Client: The target is the PhoP regulatory network protein YrbL from Desulfofustis sp., possibly just one domain of it: MITLDDNSMIGRGTLRACYLHPQDETLIIKVGRADRVGGNDANRKEFLSFQKINKRHDKLDHISRCHGFVETDRGEGLVCDCIRDSSGEISQTIWNIVVHEDVCDIENILEVARTFCDYLIDNDLFLFDINLKNIVLRKDRDNNYRAYAIDLKGPYDNKEFLQLSSRITFLGRKKLKRRSKQLLERIVEFREQREQLKKLAR

The starting nanobody, numbered sequentially along its chain, is: QVQLQESGGGLVQPGGSLRLSCAASGSISSIKIMGWYRQAPGKQRELVAAITSLGIILYADSVKGRFTISRDNAKNTVYLQMNSLKPEDTAVYYCTATVRSFSVIYWGQGTQVTVSS

The predicted pose of the binder on its target:
């Protein structure tokens, strides 16, 4: 049974809290919040999504992997990759880079995000909840980014979807193309609003 | 095209709390940023807090941890919860709205906040 330290928390969402794995810095543990319902269900849905994706694809680039469950002093935890820059720092979400960084190469961010979305489309990876907070950008030593999905949500608990008929595949690609366009538009909108907000503070 | 109606000011003792409200009407779909400025007598007007239509928030350093800005999208209203008030917070507080072009700022008429024994 793993003991989680409050000082190792790296994120908190609506249903779950995310902790660094105490024995492996390349891993994180997601646990349901004690004051919320649904965290265990969210963990199991994410793990199911990963299992179905992993079964269908020979190699997964751009995905934070799920490694299964462990017992913790805060309940059952889902173990996932901790995506880290080449420097060792925990990779930031697109949200944090776009909203909080004073210097942001927005054209590069858009290119990296577009490449990520194309990867999802080209491989029929129907992760429809693509947004600025669910994608991290791993920075290498040359300051190049690679995007990774970190909260795997898709229709993988639907048995009809799992049969992947030609019609379901077509509709999935269409939805993913729409969500991809929305992601790129949101990146621009958030950066513009951040810049305008900073102007008001002057 | 945008009208702003403020409320919630008043007199309060040091350490007390007030909640300012600002309701927007008119061409509200064009509003990108709402916020609060304040101006004390003899001083320059300063930004207190602002919130964008997508939820990005900025606070002045002097109010961080004591003031909270929030938005009720259904009512097109922005709030400023002011806790742990100090005499230095005494000022006229103005609600503002910045529209899509970012070149126009609309101002409310202001509401007085006085922090005094």
């Amino acid at each position: 049974m793993i003991t989680l330290d409050d000082n190792s928390m790296i994120g908190r969402g609506t249903l779950r809290a995310c902790y660094l794995h105490p024995q492996d810095e390349t891993l994180i543990i997601k646990v349901g919040r004690a004051d919320r319902v649904g965290g265990n269900d969210a963990n199991r849905k994410e793990f199911l999504s990963f299992q179905k994706i992993n079964k269908r694809h020979d190699k997964l680039d751009h995905i934070s992997r799920c490694h299964g469950f462990v017992e913790t002093d805060r309940g059952e935890g889902l173990v996932c990759d901790c995506i880290r820059d080449s420097s060792g720092e925990i990779s930031q979400t697109i949200w944090n880079i776009v909203v909080h960084e004073d210097v942001c190469d927005i054209e590069n961010i858009l290119e990296v995000a577009r490449t990520f979305c194309d990867y999802l489309i080209d491989n029929d990876l129907f992760l429809f909840d693509i947004n600025l907070k669910n994608i991290v950008l791993r920075k290498d030593r040359d300051n190049n980014y690679r995007a990774y999905a970190i909260d795997l949500k898709g229709p993988y608990d639907n048995k009809e979807f799992l049969q992947l008929s030609s019609r379901i595949t077509f509709l999935g690609r269409k939805k993913l193309k729409r969500r991809s366009k929305q992601l790129l538009e949101r990146i621009v909108e958030f950066r513009e609003q951040r810049e305008q907000l900073k102007k008001l503070a002057r | 095209q945008v009208q702003l109606q403020e409320s919630g000011g008043g007199l309060v003792q040091p350490g007390g709390s007030l909640r300012l409200s600002c309701a927007a009407s008119g061409s509200i779909s064009s509003i990108k940023i709402m916020g609060w400025y304040r101006q004390a007598p003899g001083k320059q007007r300063e930004l207190v807090a602002a919130i964008t239509s997508l939820g990005i928030i900025l606070y002045a350093d002097s109010v961080k941890g004591r003031f909270t800005i929030s938005r009720d999208n259904a009512k097109n209203t922005v709030y400023l919860q002011m806790n742990s008030l100090k005499p230095e917070d005494t000022a006229v507080y103005y609600c503002t709205a910045t529209v899509r072009s970012f070149s126009v700022i609309y101002w409310g008429q202001g509401t007085q906040v006085t922090v005094s024994s």

Consultant: Every structure and outcome here is a prediction, with no measured affinity behind it.

Client: What happens with lysine in place of the binder's Thr52 and histidine in place of Leu54?

Consultant: A large predicted loss against the starting design, which is our reference. In CDR2, Thr52 hydrogen bonds to the target's Gln193 and touches its Leu197, while Leu54 rests against Glu189, Phe190 and Gln193. The candidate has no reliable binding pose. A long, charged lysine may crowd that spot, but either substitution could be responsible.

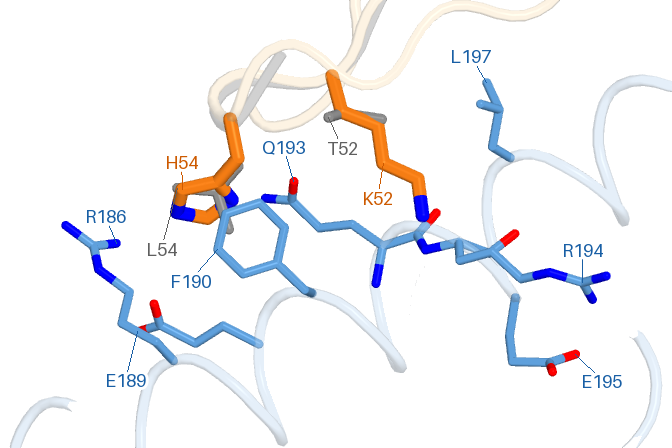
Lysine in place of Thr52 and histidine in place of Leu54, overlaid on the earlier pose near Phe190, Gln193 and Leu197, with old side chains gray, new ones orange and target residues blue. The close-ups each come from a single predicted structure, whose polar contacts are dashed; the discussion ignores those that don't recur across predictions.

Client: And threonine in place of Ile33, in CDR1?

Consultant: That also brings a large predicted loss. Ile33 lies against the target's Gln196, Leu197 and Leu200, and with threonine the complex cannot be placed with confidence. A smaller, more polar side chain probably covers those leucines poorly.

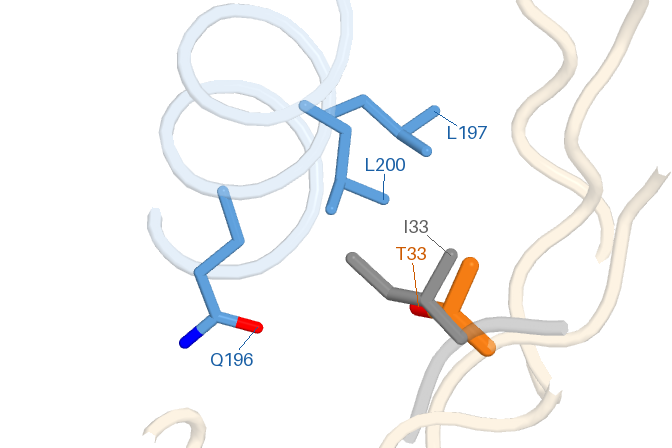
Threonine in place of Ile33, beside the target's Gln196, Leu197 and Leu200.

Client: What about leucine in place of Ile33?

Consultant: The prediction is a loss, though milder than with threonine, and the pose is again uncertain. Leucine matches isoleucine in size and hydrophobicity but branches farther from the backbone, so shape seems to matter here as well. Ile33 stays.

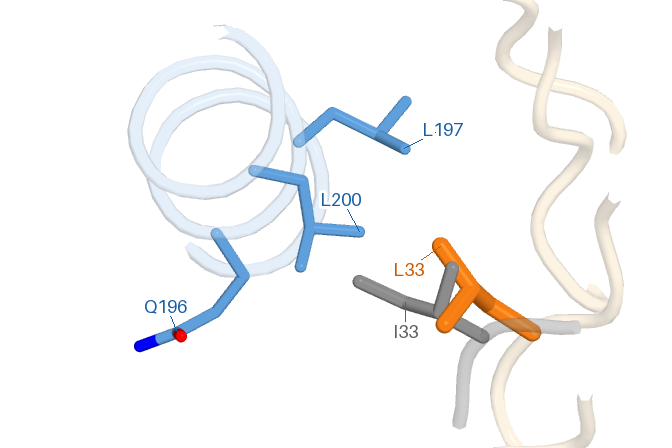
Leucine in place of Ile33, with the target's Gln196, Leu197 and Leu200.

Client: How does lysine in place of Leu54 fare, together with alanine in place of Ile56?

Consultant: The pair gives a large predicted loss. Ile56, also in CDR2, normally touches the target's Val99, Phe190, Gln193, Arg194 and Leu197. Alanine would leave much of that surface uncovered, and lysine would bring a charge near Phe190. No dependable pose emerges, and the two effects cannot be separated.

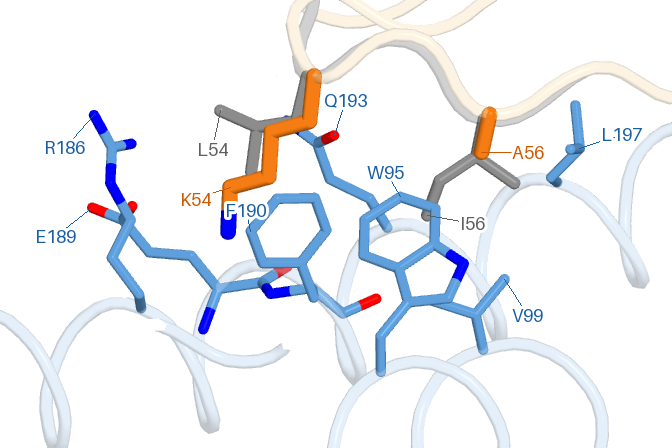
Lysine in place of Leu54 and alanine in place of Ile56, laid onto the earlier pose near the target's Val99, Glu189, Phe190 and Leu197.

Client: Suppose we have just leucine in place of Ile56?

Consultant: This is a predicted gain, and the candidate becomes the reference. Leu56 keeps the target's Val99, Phe190, Gln193 and Arg194, and trades Leu197 for Trp95. Its branching may fit this largely hydrophobic patch better, even though the binder's framework residue Leu47 slips away from the target's Ala201.

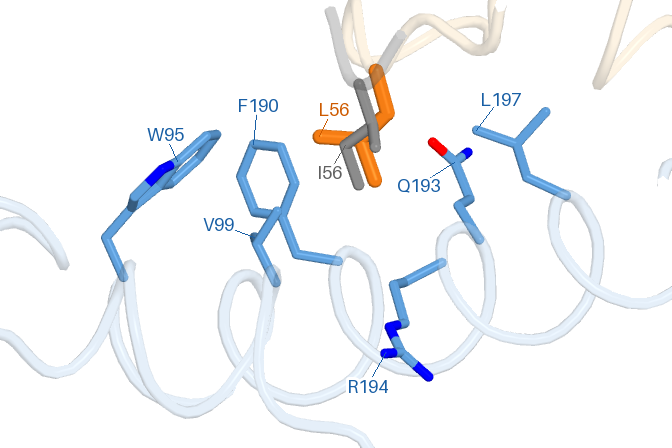
Leucine in place of Ile56, among the target's Trp95, Val99, Phe190, Arg194 and Leu197.

Client: From there, what does alanine in place of Leu54 do?

Consultant: It produces a large predicted loss. The backbone hydrogen bond to the target's Gln193 survives, as does a contact with Phe190, but the packing against Glu189 and Gln193 goes. That suggests the position needs side-chain bulk as well as its backbone bond.

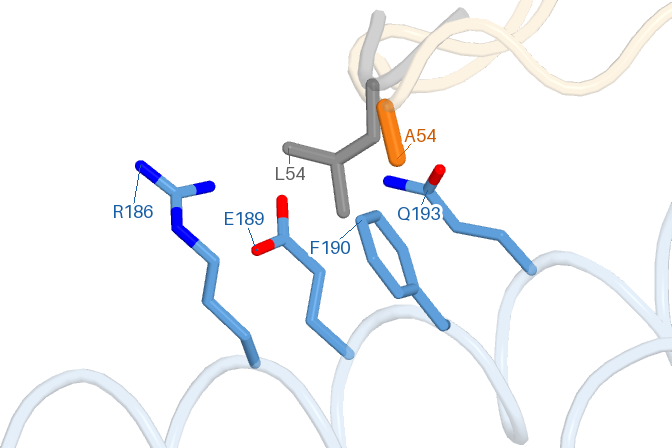
Alanine in place of Leu54, facing the target's Glu189, Phe190 and Gln193.

Client: What of tryptophan in place of Ile57 with threonine in place of Phe102?

Consultant: Together they come out as a predicted loss. In CDR2, Ile57 only grazes the target's Leu197, whereas tryptophan reaches the target's Val99. In CDR3, Phe102 leans on the target's Gln196, while threonine meets Lys199 and Leu200 instead. Giving up the aromatic ring may cost more than the new contacts return, but neither substitution is isolated.

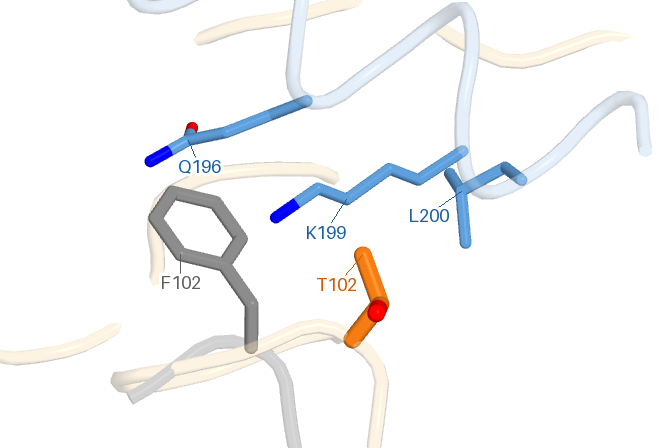
Threonine in place of Phe102 near the target's Gln196, Lys199 and Leu200, with the old binder laid onto the new pose.

Client: How about tyrosine in place of Leu54 and glutamine in place of Thr98?

Consultant: A predicted gain results, and both carry forward into the reference. Tyr54 leaves the target's Glu189, keeps Phe190 and Gln193, reaches Trp95 and Val99, and hydrogen bonds to the backbone of Phe190 and Arg194. Its ring suits the hydrophobic patch, and its hydroxyl offers a polar anchor. In CDR3, Thr98 has no lasting contact, but Gln98 is long enough to hydrogen bond to the target's Gln196.

The binder's Lys32 also gains a salt bridge to Glu189, while its Ile33 leaves Leu197 and Leu200 and its Thr52 loses the bond to Gln193. With so much shifting, the credit belongs to the pair.

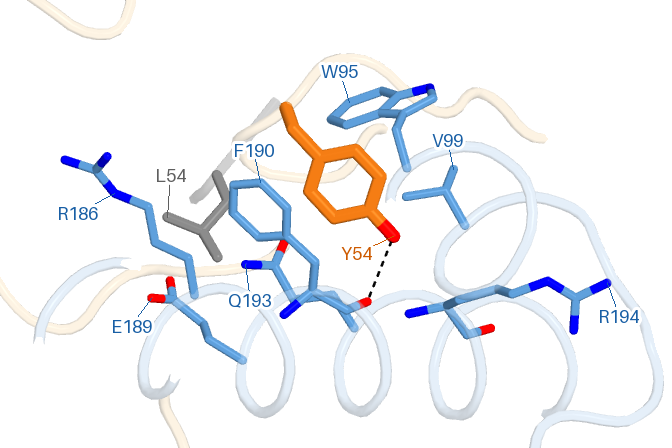
Tyrosine in place of Leu54, with the target's Trp95, Val99, Phe190, Gln193 and Arg194.

Client: What follows from isoleucine in place of Leu56 and lysine in place of Leu58?

Consultant: A large predicted loss. Position 56 exchanges the target's Val99 for Phe190. Leu58, in CDR2, covers the target's Leu197, Leu200 and Ala201, but lysine keeps only Leu197, and the binder's Lys32 loses its salt bridge. Isoleucine has already done worse than leucine at 56, and a positive charge may be unwelcome near the target's Lys198, so both could contribute.

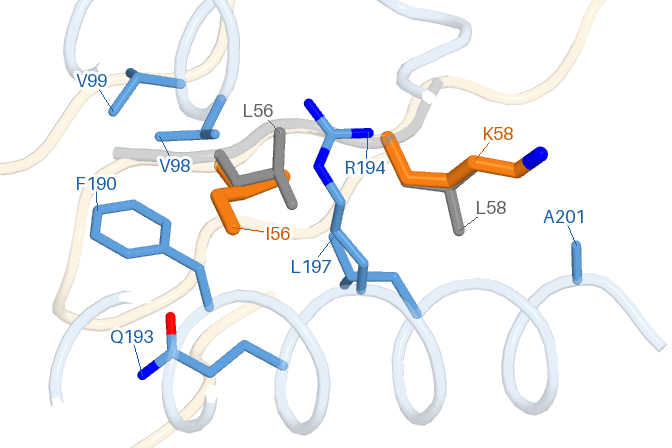
Isoleucine in place of Leu56 and lysine in place of Leu58 near the target's Val99, Phe190, Leu197 and Ala201, with the old binder laid onto the new pose.

Client: And lysine in place of the binder's own Val99?

Consultant: Here the predicted loss is large, with no trustworthy pose. This CDR3 valine makes no consistent contact with the target, so contacts do not explain the result. It may help hold the loop in shape.

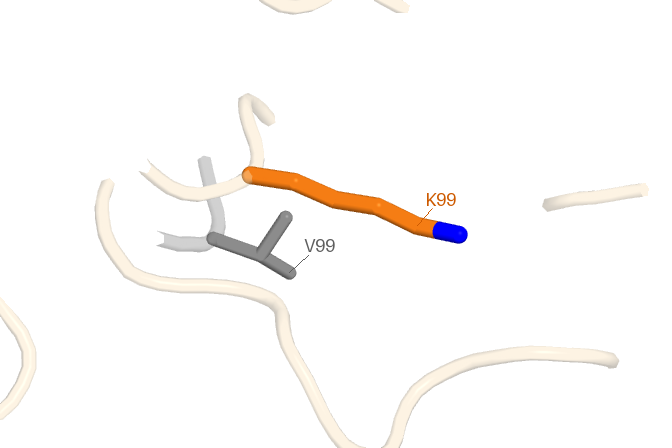
Lysine in place of the binder's Val99, with no target residue close enough to draw.

Client: What is the outcome for histidine in place of Ser53?

Consultant: The candidate shows a large predicted loss. Ser53, in CDR2, hydrogen bonds to the target's Gln193 through both backbone and side chain. With histidine the binding arrangement becomes uncertain, perhaps because a ring cannot fit where the small hydroxyl does.

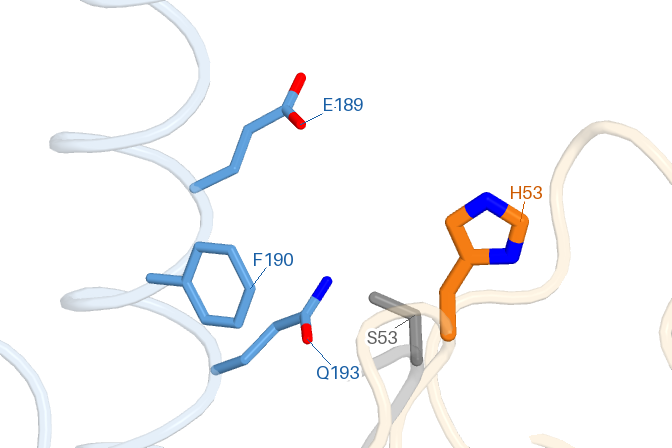
Histidine in place of Ser53, near the target's Glu189, Phe190 and Gln193.

Client: Then tyrosine in place of Ala50?

Consultant: Again a large loss is predicted. Ala50, at the start of CDR2, just brushes the target's Leu197 and Leu200, and the tyrosine version finds no convincing pose. The light contact probably does not mean there is room for a large ring.

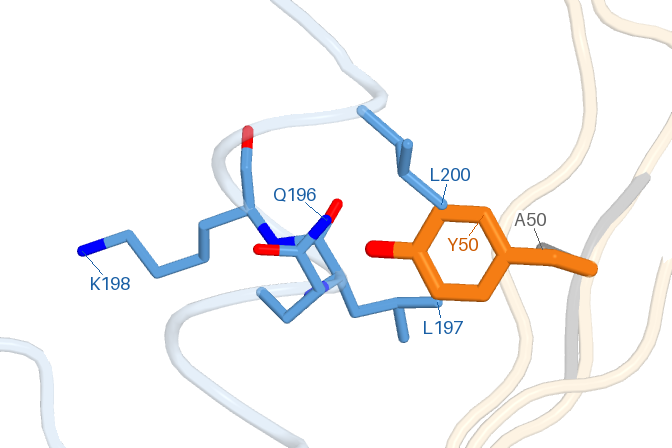
Tyrosine in place of Ala50, overlaid on the earlier pose beside the target's Gln196, Leu197 and Leu200.

Client: What does glutamate in place of Leu58 give?

Consultant: It gives a predicted gain, and Glu58 joins the reference. It still touches the target's Leu197 and Ala201, lets go of Leu200, and now lies along Lys198 and forms a salt bridge with it. The binder's Leu47 also regains Ala201. Charge pairing is the likely benefit, which fits the poor showing of the candidate with lysine here.

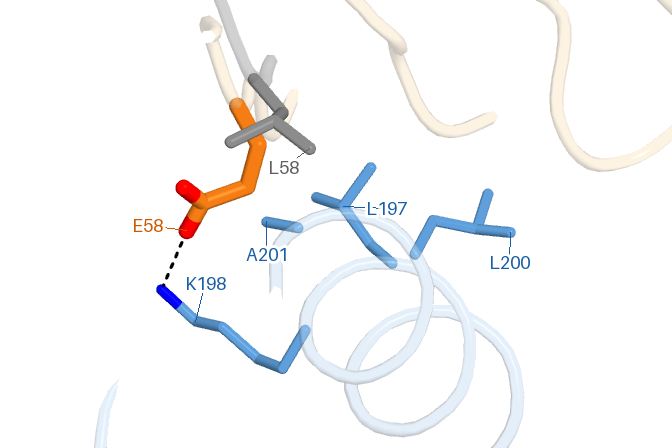
Glutamate in place of Leu58, with the target's Leu197, Lys198, Leu200 and Ala201.

Client: How do leucine in place of Tyr54 and serine in place of Phe102 compare?

Consultant: They amount to a large predicted loss. Leu54 returns to the target's Glu189, giving up Trp95, Val99 and tyrosine's bonds to the Phe190 and Arg194 backbone. Ser102 holds none of phenylalanine's contacts with the target's Glu192, Gln193 and Gln196, and the binder's Lys32 salt bridge disappears. Both rings may matter, but their shares are unknown.

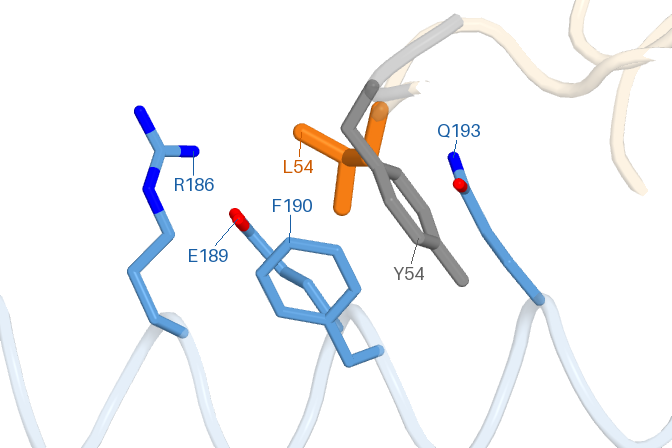
Leucine in place of Tyr54 near the target's Glu189, Phe190 and Gln193, with the old binder laid onto the new pose.

Client: What about asparagine in place of Tyr54?

Consultant: On its own, that causes a large predicted loss. Asn54 touches the target's Phe190 and hydrogen bonds to Gln193, but misses Trp95, Val99 and the backbone sites that tyrosine binds. The binder's Thr52 regains its bond to Gln193 and Leu56 reaches Trp95, yet these do not compensate. This single substitution supports the value of tyrosine itself, probably for its reach and ring.

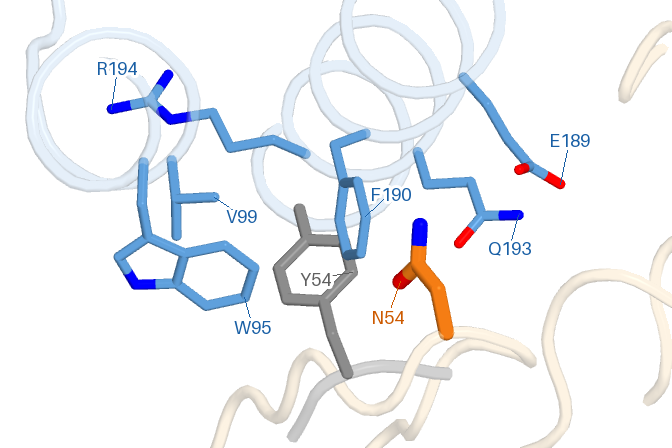
Asparagine in place of Tyr54, with the target's Trp95, Val99, Phe190, Gln193 and Arg194.

Client: And tyrosine in place of Ile51, alongside arginine in place of Tyr54?

Consultant: The predicted loss is large. Ile51, in CDR2, hardly meets the target's Leu197, and tyrosine there makes no stable contact. Arg54 forms a salt bridge with the target's Glu189, but sits near the like-charged Arg186 and abandons Trp95 and Val99. Repulsion and lost packing may outweigh the bridge, although Tyr51 could also disturb the binder's fold.

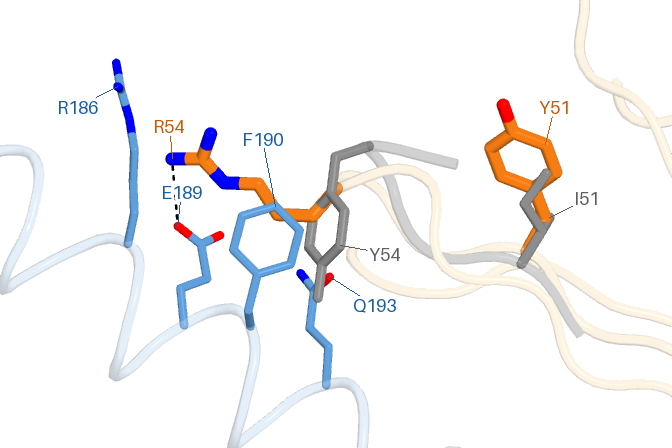
Tyrosine in place of Ile51 and arginine in place of Tyr54 near the target's Arg186, Glu189 and Phe190, with the old binder laid onto the new pose.

Client: What happens with tyrosine in place of Glu58?

Consultant: That leads to a large predicted loss. Tyr58 keeps the target's Leu197 and Ala201 but loses Lys198 and the salt bridge. The binder's Leu47 also parts from Ala201, and its Ile33 from Gln193. Since leucine too does worse than glutamate, negative charge appears more useful here than bulk.

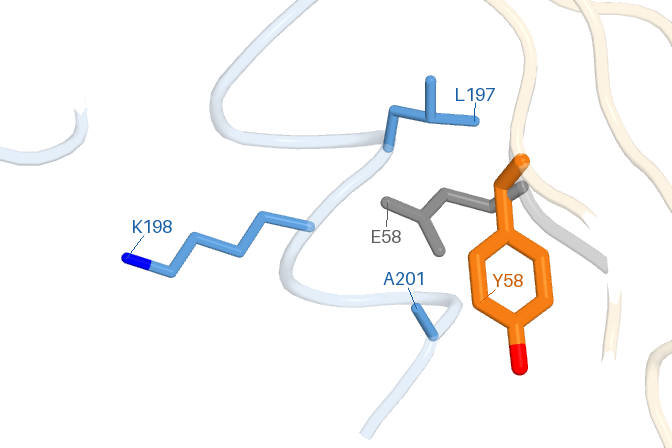
Tyrosine in place of Glu58, beside the target's Leu197, Lys198 and Ala201.

Client: Which design is best overall?

Consultant: The reference carrying Tyr54, Leu56, Glu58 and Gln98. It shows a large predicted gain over the start, with a confidently modelled interface, and reads: QVQLQESGGGLVQPGGSLRLSCAASGSISSIKIMGWYRQAPGKQRELVAAITSYGLIEYADSVKGRFTISRDNAKNTVYLQMNSLKPEDTAVYYCTAQVRSFSVIYWGQGTQVTVSS

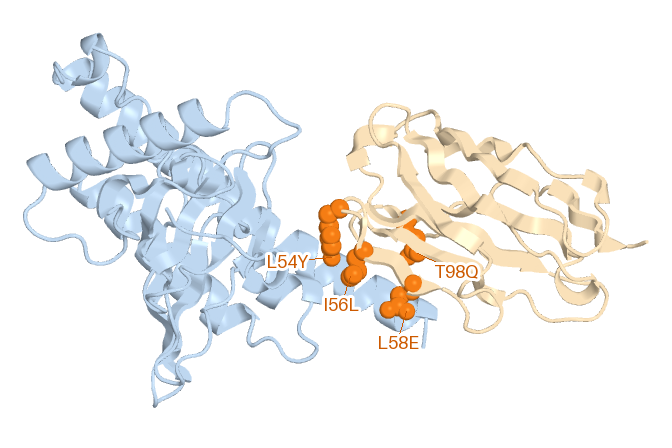
The whole final complex, with the target pale blue, the binder pale orange and the side chains that differ from the start as orange spheres.

Client: So what does this target want from a binder?

Consultant: The predictions favor a binder that grips the target's helical surface from Glu189 to Ala201, plus neighboring Trp95 and Val99, mainly through CDR2. On the binder, they favor tyrosine at 54 for packing and backbone hydrogen bonds, leucine at 56 for the hydrophobic patch, and glutamate at 58 opposite the target's Lys198.

Around the target's Gln193 and Gln196, they favor keeping the binder's small Ser53, branched Ile33 and, less certainly, Thr52, Gln98 and aromatic Phe102. At the edges, the binder's Lys32 pairs with Glu189, and its Leu47 covers Leu200 and Ala201.

They disfavor bulky rings at binder positions 50, 53 and 58, small side chains at 54, and lysine at 99. Positive charges at 52, 54 and 58 also look unpromising, though each appears only alongside another substitution.